Biochemist: The target is a bacterial (R)-specific enoyl-CoA hydratase: MNKNLSRFDALRIDDSASVTRSFDRQALRDWCQLAHIAAEWPEVPEPLIAGLFSYLLGEELPGHGTNYLKQHMQFHAPAQVDEPLTATVTVTRLRDDKALVNLETRCTGAGGRLICEGDALVLFQC

The starting binder is a nanobody: QVQLQESGGGLVQAGGSLRLSCAASGSTSSIINMGWYRQAPGKQREFVAISYGDDPNYAGSVKGRFTISRDNAKNTVYLQMNSLEPEDTAVYYCNVLTPKPAYWGQGTQVTVSA

Computed backbone of the complex, before any changes:
Amino acid sequence: MNKNLSRFDALRIDDSASVTRSFDRQALRDWCQLAHIAAEWPEVPEPLIAGLFSYLLGEELPGHGTNYLKQHMQFHAPAQVDEPLTATVTVTRLRDDKALVNLETRCTGAGGRLICEGDALVLFQC
Amino acid sequence: QVQLQESGGGLVQAGGSLRLSCAASGSTSSIINMGWYRQAPGKQREFVAISYGDDPNYAGSVKGRFTISRDNAKNTVYLQMNSLEPEDTAVYYCNVLTPKPAYWGQGTQVTVSA
């Protein structure tokens, strides 16, 4: 009867996905070896936190087939080693004619402490 | 908004067990995770455990003794506390994270006597 529903057509404003992770000292050392920097602080490098958003966008929402176009992030507080960090992406705008999705990105630490917030624009042609 | 009700605290002898519960009501469809924090007299509030999806996270001081679990149908998180020690004495607070904001319970007292 109706035409096939695309995965884009299943998206709704306010759809969200979250992941909670902590980074131990070994994870920080491994990152710093890969990046050729010294890991002398108990604070989680910002690229590791950004990686949580990349994981969510590429694996969860919108998921496989997502291409990054733009990302903006503002960090409000450092994240500590072993702190539980919860990253959340939330759909804020859909432009189906161009297959564009705008999302809010937000990371909170222990007790809901705001670590960073921002937004992403992605292309999702599925 | 989310409202929280903790229960299960009390007085227990060292080596004993308690099970805490925290039930969430209200706008519960937006809950991301639920967890437990504690505050001992004269100390800052500290993280105890958080339940999210398949991978709960624990503070080092409680690993192996405490187990967090969640009943999503009842929007309730539990903390099973085994092998309790006097150092576990604190007010235990339920915490619930939504995209905006985080919510806290009123706290339940746990007292572990030597």

Where do they meet?

Structural biologist: On target strands around T20, T86, E104 and R106, and loops at P84 and G111. Binder CDR residues meet the strands, while its framework residues Y37, F47 and W104 cover the loops. Numbering is sequential along each chain, not an antibody scheme. All structures and binding outcomes here are computed predictions, not measurements.

Biochemist: Any binding benefit from N33T in the binder?

Structural biologist: None, it's a predicted liability. In CDR1, N33 hydrogen-bonds to target T86, and the mutant has no reliable pose. Threonine's shorter reach may break that bond.

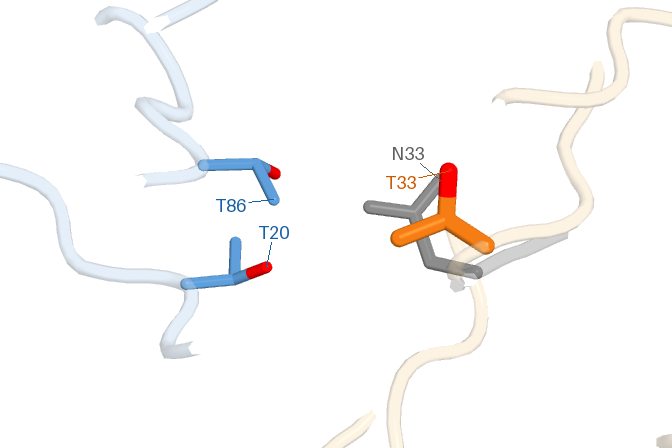
N33T near target T20 and T86, with the old side chain gray, the new one orange and target residues blue. These views use one predicted model apiece and draw its polar contacts as dashes; the discussion ignores those that don't recur across predictions.

Biochemist: Does the Y52I mutant hold onto the target as well as before?

Structural biologist: No, it's predicted to hold on less well. In CDR2, Y52 rests against target T20; with isoleucine, the binder's placement becomes uncertain. A branched, wholly nonpolar side chain may suit this spot poorly.

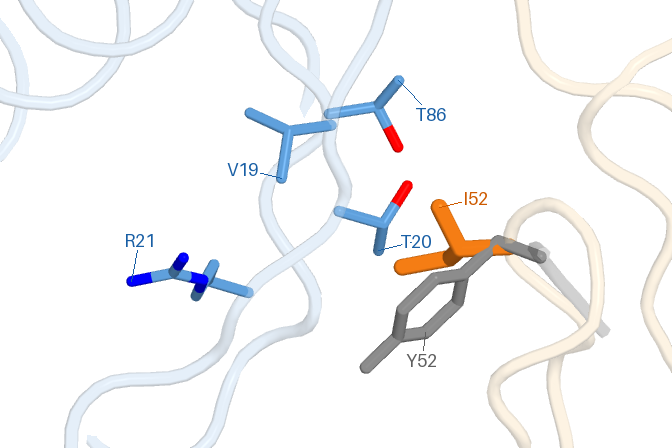
Y52I laid onto the earlier pose, with target V19, T20, R21 and T86.

Biochemist: Say we engineer in K100V. Gain, loss, or no real change?

Structural biologist: A predicted loss. In CDR3, K100 forms a salt bridge with target E104 and lies against target R106 despite their like charges. Valine has neither the reach nor the charge, perhaps why no convincing pose emerges.

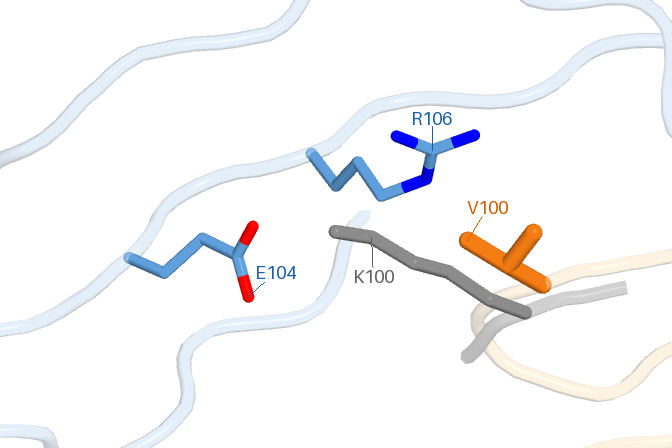
K100V beside target E104 and R106.

Biochemist: Would ordering N95Y give me a better binder?

Structural biologist: No, a worse one by prediction, without a dependable pose. N95 in CDR3 only grazes target G111, and there may be no room for a ring.

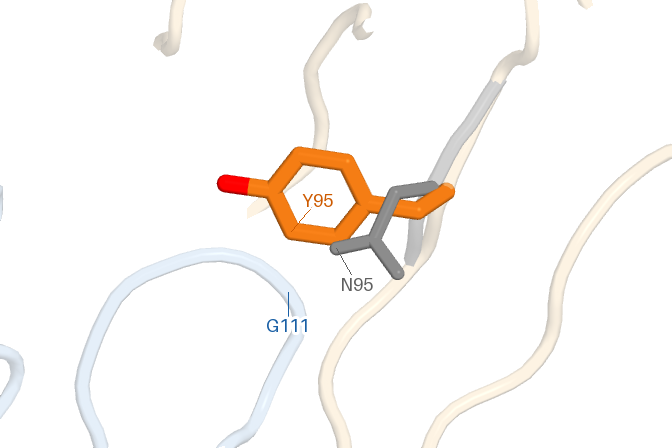
N95Y laid onto the earlier pose, with target G111.

Biochemist: Any benefit from N57G?

Structural biologist: None, it's a modelled liability. N57 in CDR2 just brushes target S22, yet the mutant can't be placed with confidence. That faint contact explains little; glycine may loosen the backbone.

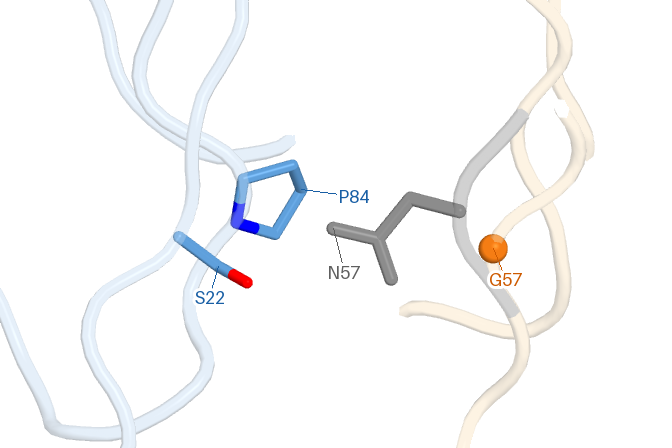
N57G near target S22 and P84.

Biochemist: Does P99I hold on as well as the starting design?

Structural biologist: Yes, and it's predicted to hold far better. P99 in CDR3 hardly reaches target R106, whereas I99 makes a backbone hydrogen bond to it and packs against target T88. The pose shifts, and binder N33 gains a hydrogen bond to target T20. Removing proline plausibly frees the backbone to pair with the target. This becomes the running best.

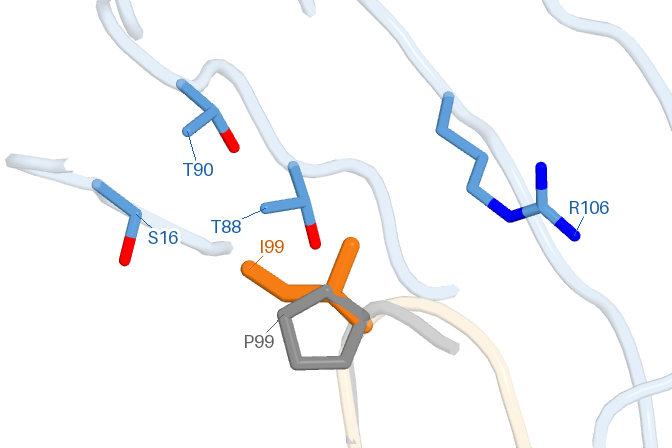
P99I among target S16, T88, T90 and R106.

Biochemist: Say we add K100R. Gain, loss, or neither?

Structural biologist: No real change is predicted, so lysine stays. Arginine keeps the salt bridge to target E104 and adds packing against target R106, possibly offset by charge repulsion.

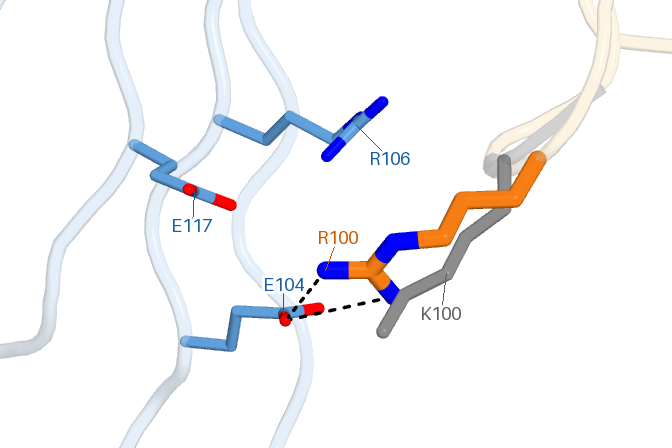
K100R with target E104, R106 and E117.

Biochemist: Would ordering Y52N give me a better binder than I have now?

Structural biologist: Yes, a better predicted binder, and the new running best. Tyrosine lies across target S18, V19 and T20 and hydrogen-bonds to the S18 backbone; asparagine keeps only the T20 packing. Binder N57 also loses a hydrogen bond to target S22, and binder I99 its packing against target T88. These contacts don't explain the gain.

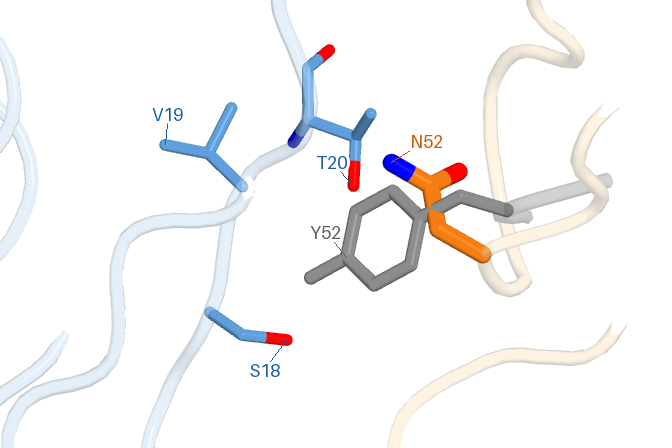
Y52N beside target S18, V19 and T20.

Biochemist: Any binding benefit from N57L?

Structural biologist: Yes, a predicted benefit, so it joins the running best. Asparagine touches target T20 and hydrogen-bonds to its backbone. Leucine instead settles against target R21, S22 and P84, where nonpolar contact with the proline ring probably outweighs the lost bond.

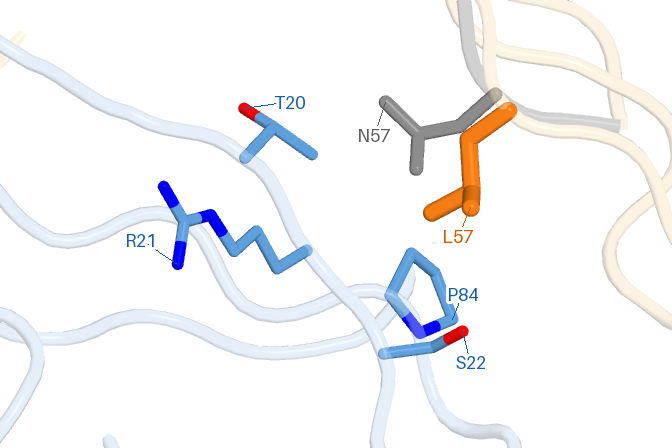
N57L among target T20, R21, S22 and P84.

Biochemist: Does the N33D mutant still hold on as well?

Structural biologist: Yes, just as well by prediction, and asparagine stays. Both residues hydrogen-bond to target T20 and T86, so a similarly shaped acceptor seems sufficient. Packing around binder I50 and L57 changes without evident cost.

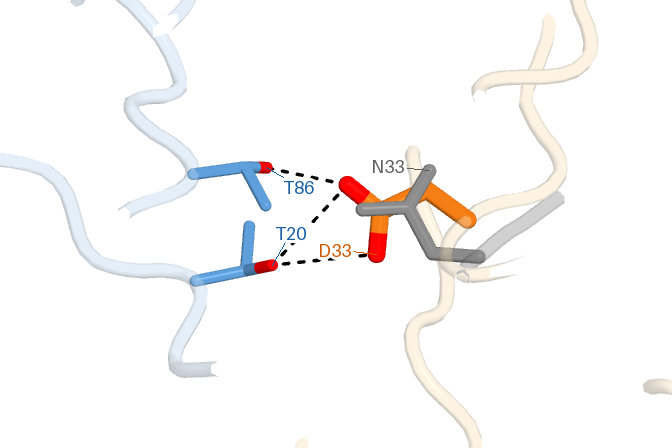
N33D with target T20 and T86.

Biochemist: Say we engineer in L57T. Gain, loss, or no real change?

Structural biologist: A computed loss. Threonine gives up leucine's packing against target R21, S22 and P84, merely skimming T20 and S22. It is probably too short to fill that patch.

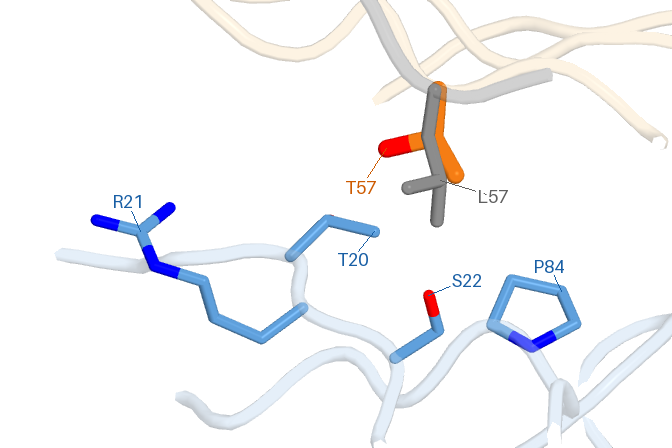
L57T near target T20, R21, S22 and P84.

Biochemist: Would ordering N95L improve my binder?

Structural biologist: No, it's predicted to be far worse. N95 now sits against target G111, and with leucine no trustworthy pose appears. The two are similar in size, so polarity or shape may matter here.

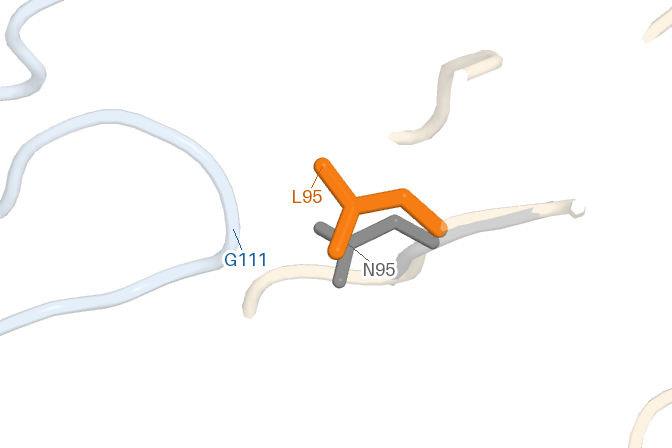
N95L laid onto the earlier pose, with target G111.

Biochemist: Any benefit from I99R?

Structural biologist: No predicted benefit, no harm, so isoleucine stays. Arginine loses the packing against target T88 but keeps the backbone bond to target R106, while binder N52 gains a hydrogen bond to target S18. The T88 contact looks dispensable.

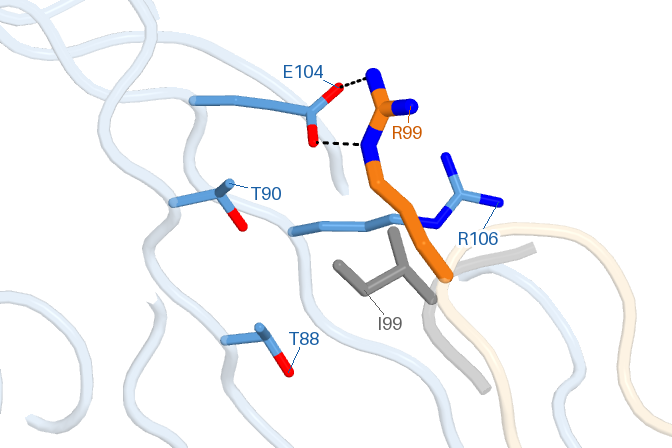
I99R among target T88, T90, E104 and R106.

Biochemist: Does L57E hold on as well as the running best?

Structural biologist: No, it's predicted to hold on far less well. Glutamate lies against target T20 and R21 and hydrogen-bonds to S22, but abandons P84. Binder K100 also loses its salt bridge to target E104. Even beside an arginine, this patch seems to prefer nonpolar bulk to a carboxylate, which is costly to strip of water.

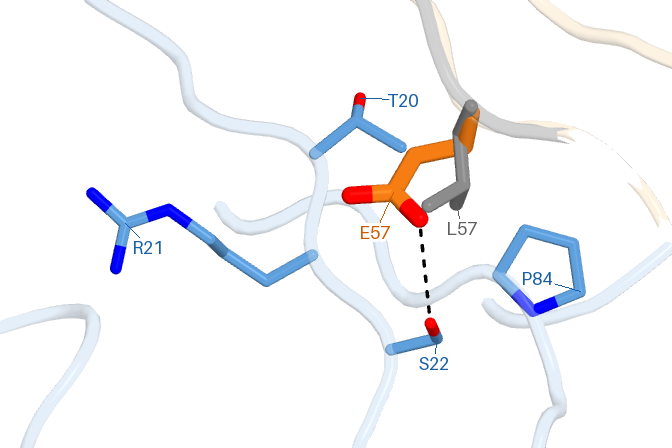
L57E beside target T20, R21, S22 and P84.

Biochemist: Say we make N95Q. Gain, loss, or neither?

Structural biologist: A modelled loss. Glutamine still meets target G111, but binder I50 loses its packing with target T20, and binder K100 its bridge to target E104. The extra methylene may nudge the interface out of line.

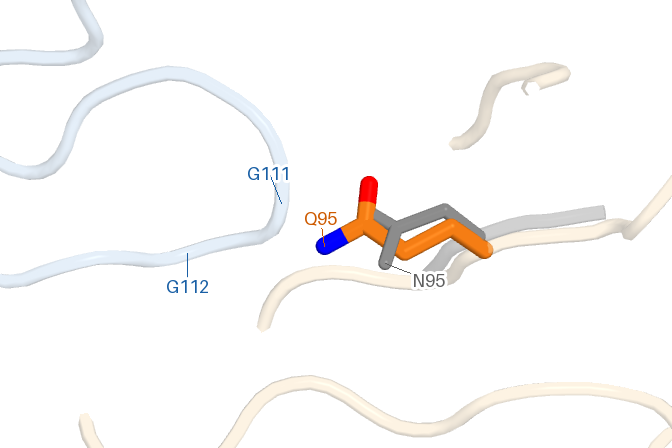
N95Q near target G111 and G112.

Biochemist: Would ordering I50V give me a better binder?

Structural biologist: No, an equivalent one is expected, so isoleucine stays. I50 in CDR2 packs against target T20 and P84, which valine scarcely reaches. Binder L57 trades target S22 for T20, perhaps compensating.

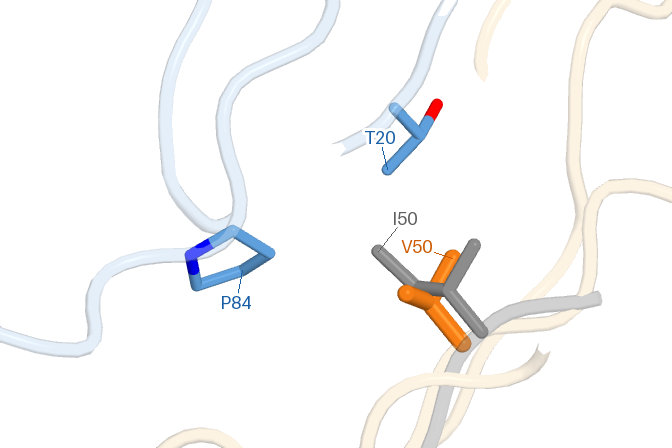
I50V with target T20 and P84.

Biochemist: Any binding benefit from I99Y?

Structural biologist: Neither benefit nor harm is predicted, and it isn't kept. Tyrosine preserves the packing with target T88 and the backbone bond to target R106. It adds packing against R106 and a hydrogen bond to target E104, but binder K100 loses its bridge there, possibly an even trade.

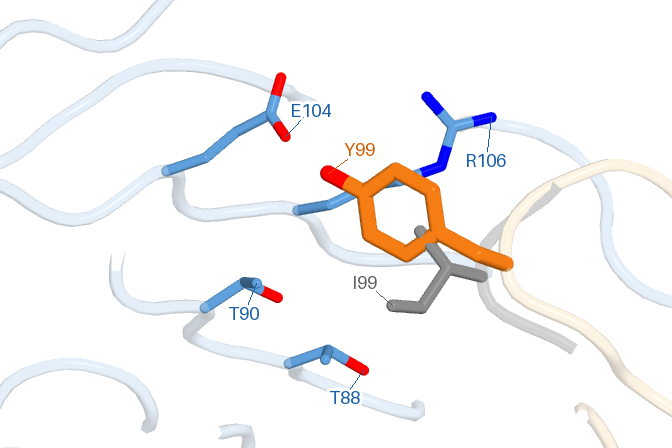
I99Y among target T88, T90, E104 and R106.

Biochemist: Does the N52Q mutant hold on as well as before?

Structural biologist: Yes, just as well in the prediction, so asparagine stays. Where asparagine only rests on target T20, glutamine hydrogen-bonds to it and to the target's S18 backbone, and packs against S18 and V19. Loss of the bridge from binder K100 to target E104 may cancel those additions.

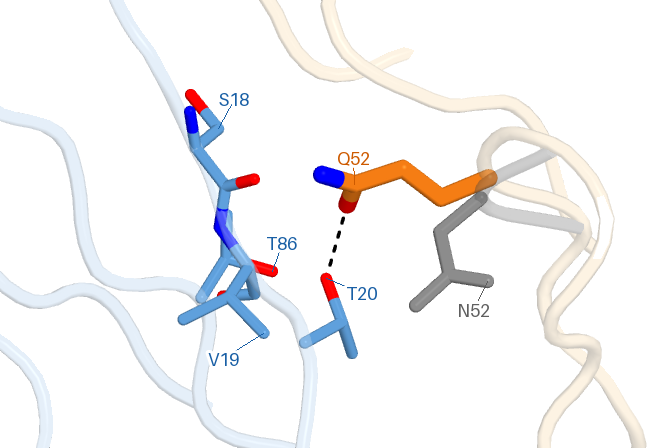
N52Q beside target S18, V19, T20 and T86.

Biochemist: Say we put K100R into this running best. Gain, loss, or no real change?

Structural biologist: No real change in predicted binding, and lysine stays. Arginine bridges to target E117 as well as E104, while still lying against the positive target R106. An extra salt bridge may be worth little where water competes.

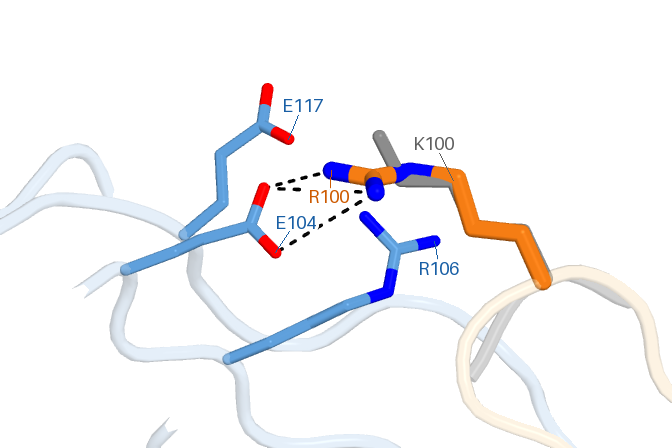
K100R near target E104, R106 and E117.

Biochemist: Which design is best overall?

Structural biologist: Y52N/N57L/P99I, which has a confidently modelled interface and is predicted to bind far better than the start: QVQLQESGGGLVQAGGSLRLSCAASGSTSSIINMGWYRQAPGKQREFVAISNGDDPLYAGSVKGRFTISRDNAKNTVYLQMNSLEPEDTAVYYCNVLTIKPAYWGQGTQVTVSA

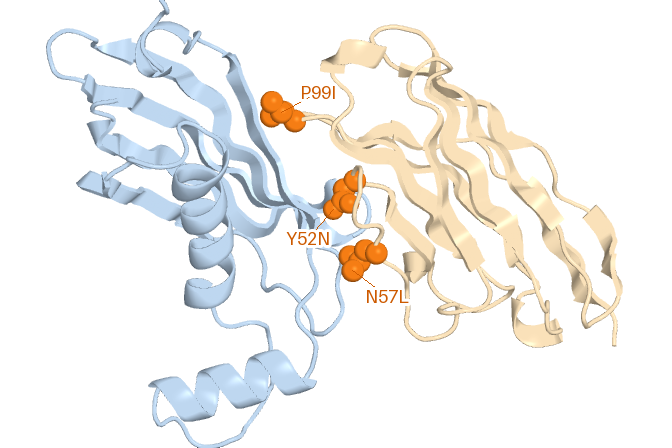
The final complex, with the target pale blue, the binder pale orange and the Y52N/N57L/P99I side chains as orange spheres.

Biochemist: So what does this target want from a binder?

Structural biologist: The predictions favor a backbone at binder position 99 that can hydrogen-bond to target R106, whether the residue is isoleucine, arginine or tyrosine. They favor leucine at binder 57, against target R21, S22 and P84, and small, polar asparagine at binder 95, against target G111.

Elsewhere in the binder, they favor an amide at 52, asparagine or aspartate at 33 for the target's threonine hydroxyls, and a long, positive side chain at 100, although its salt bridge sometimes disappears without a net penalty. Position 50 accepts isoleucine or valine. Binder Y37, F47, L97 and W104 supply further packing, but no mutant tests them.

The predictions argue against proline at 99, anything bulkier or greasier than asparagine at 95, and glycine, threonine or glutamate at 57. Judged on the starting design only, they also disfavor threonine at 33, isoleucine at 52 and valine at 100.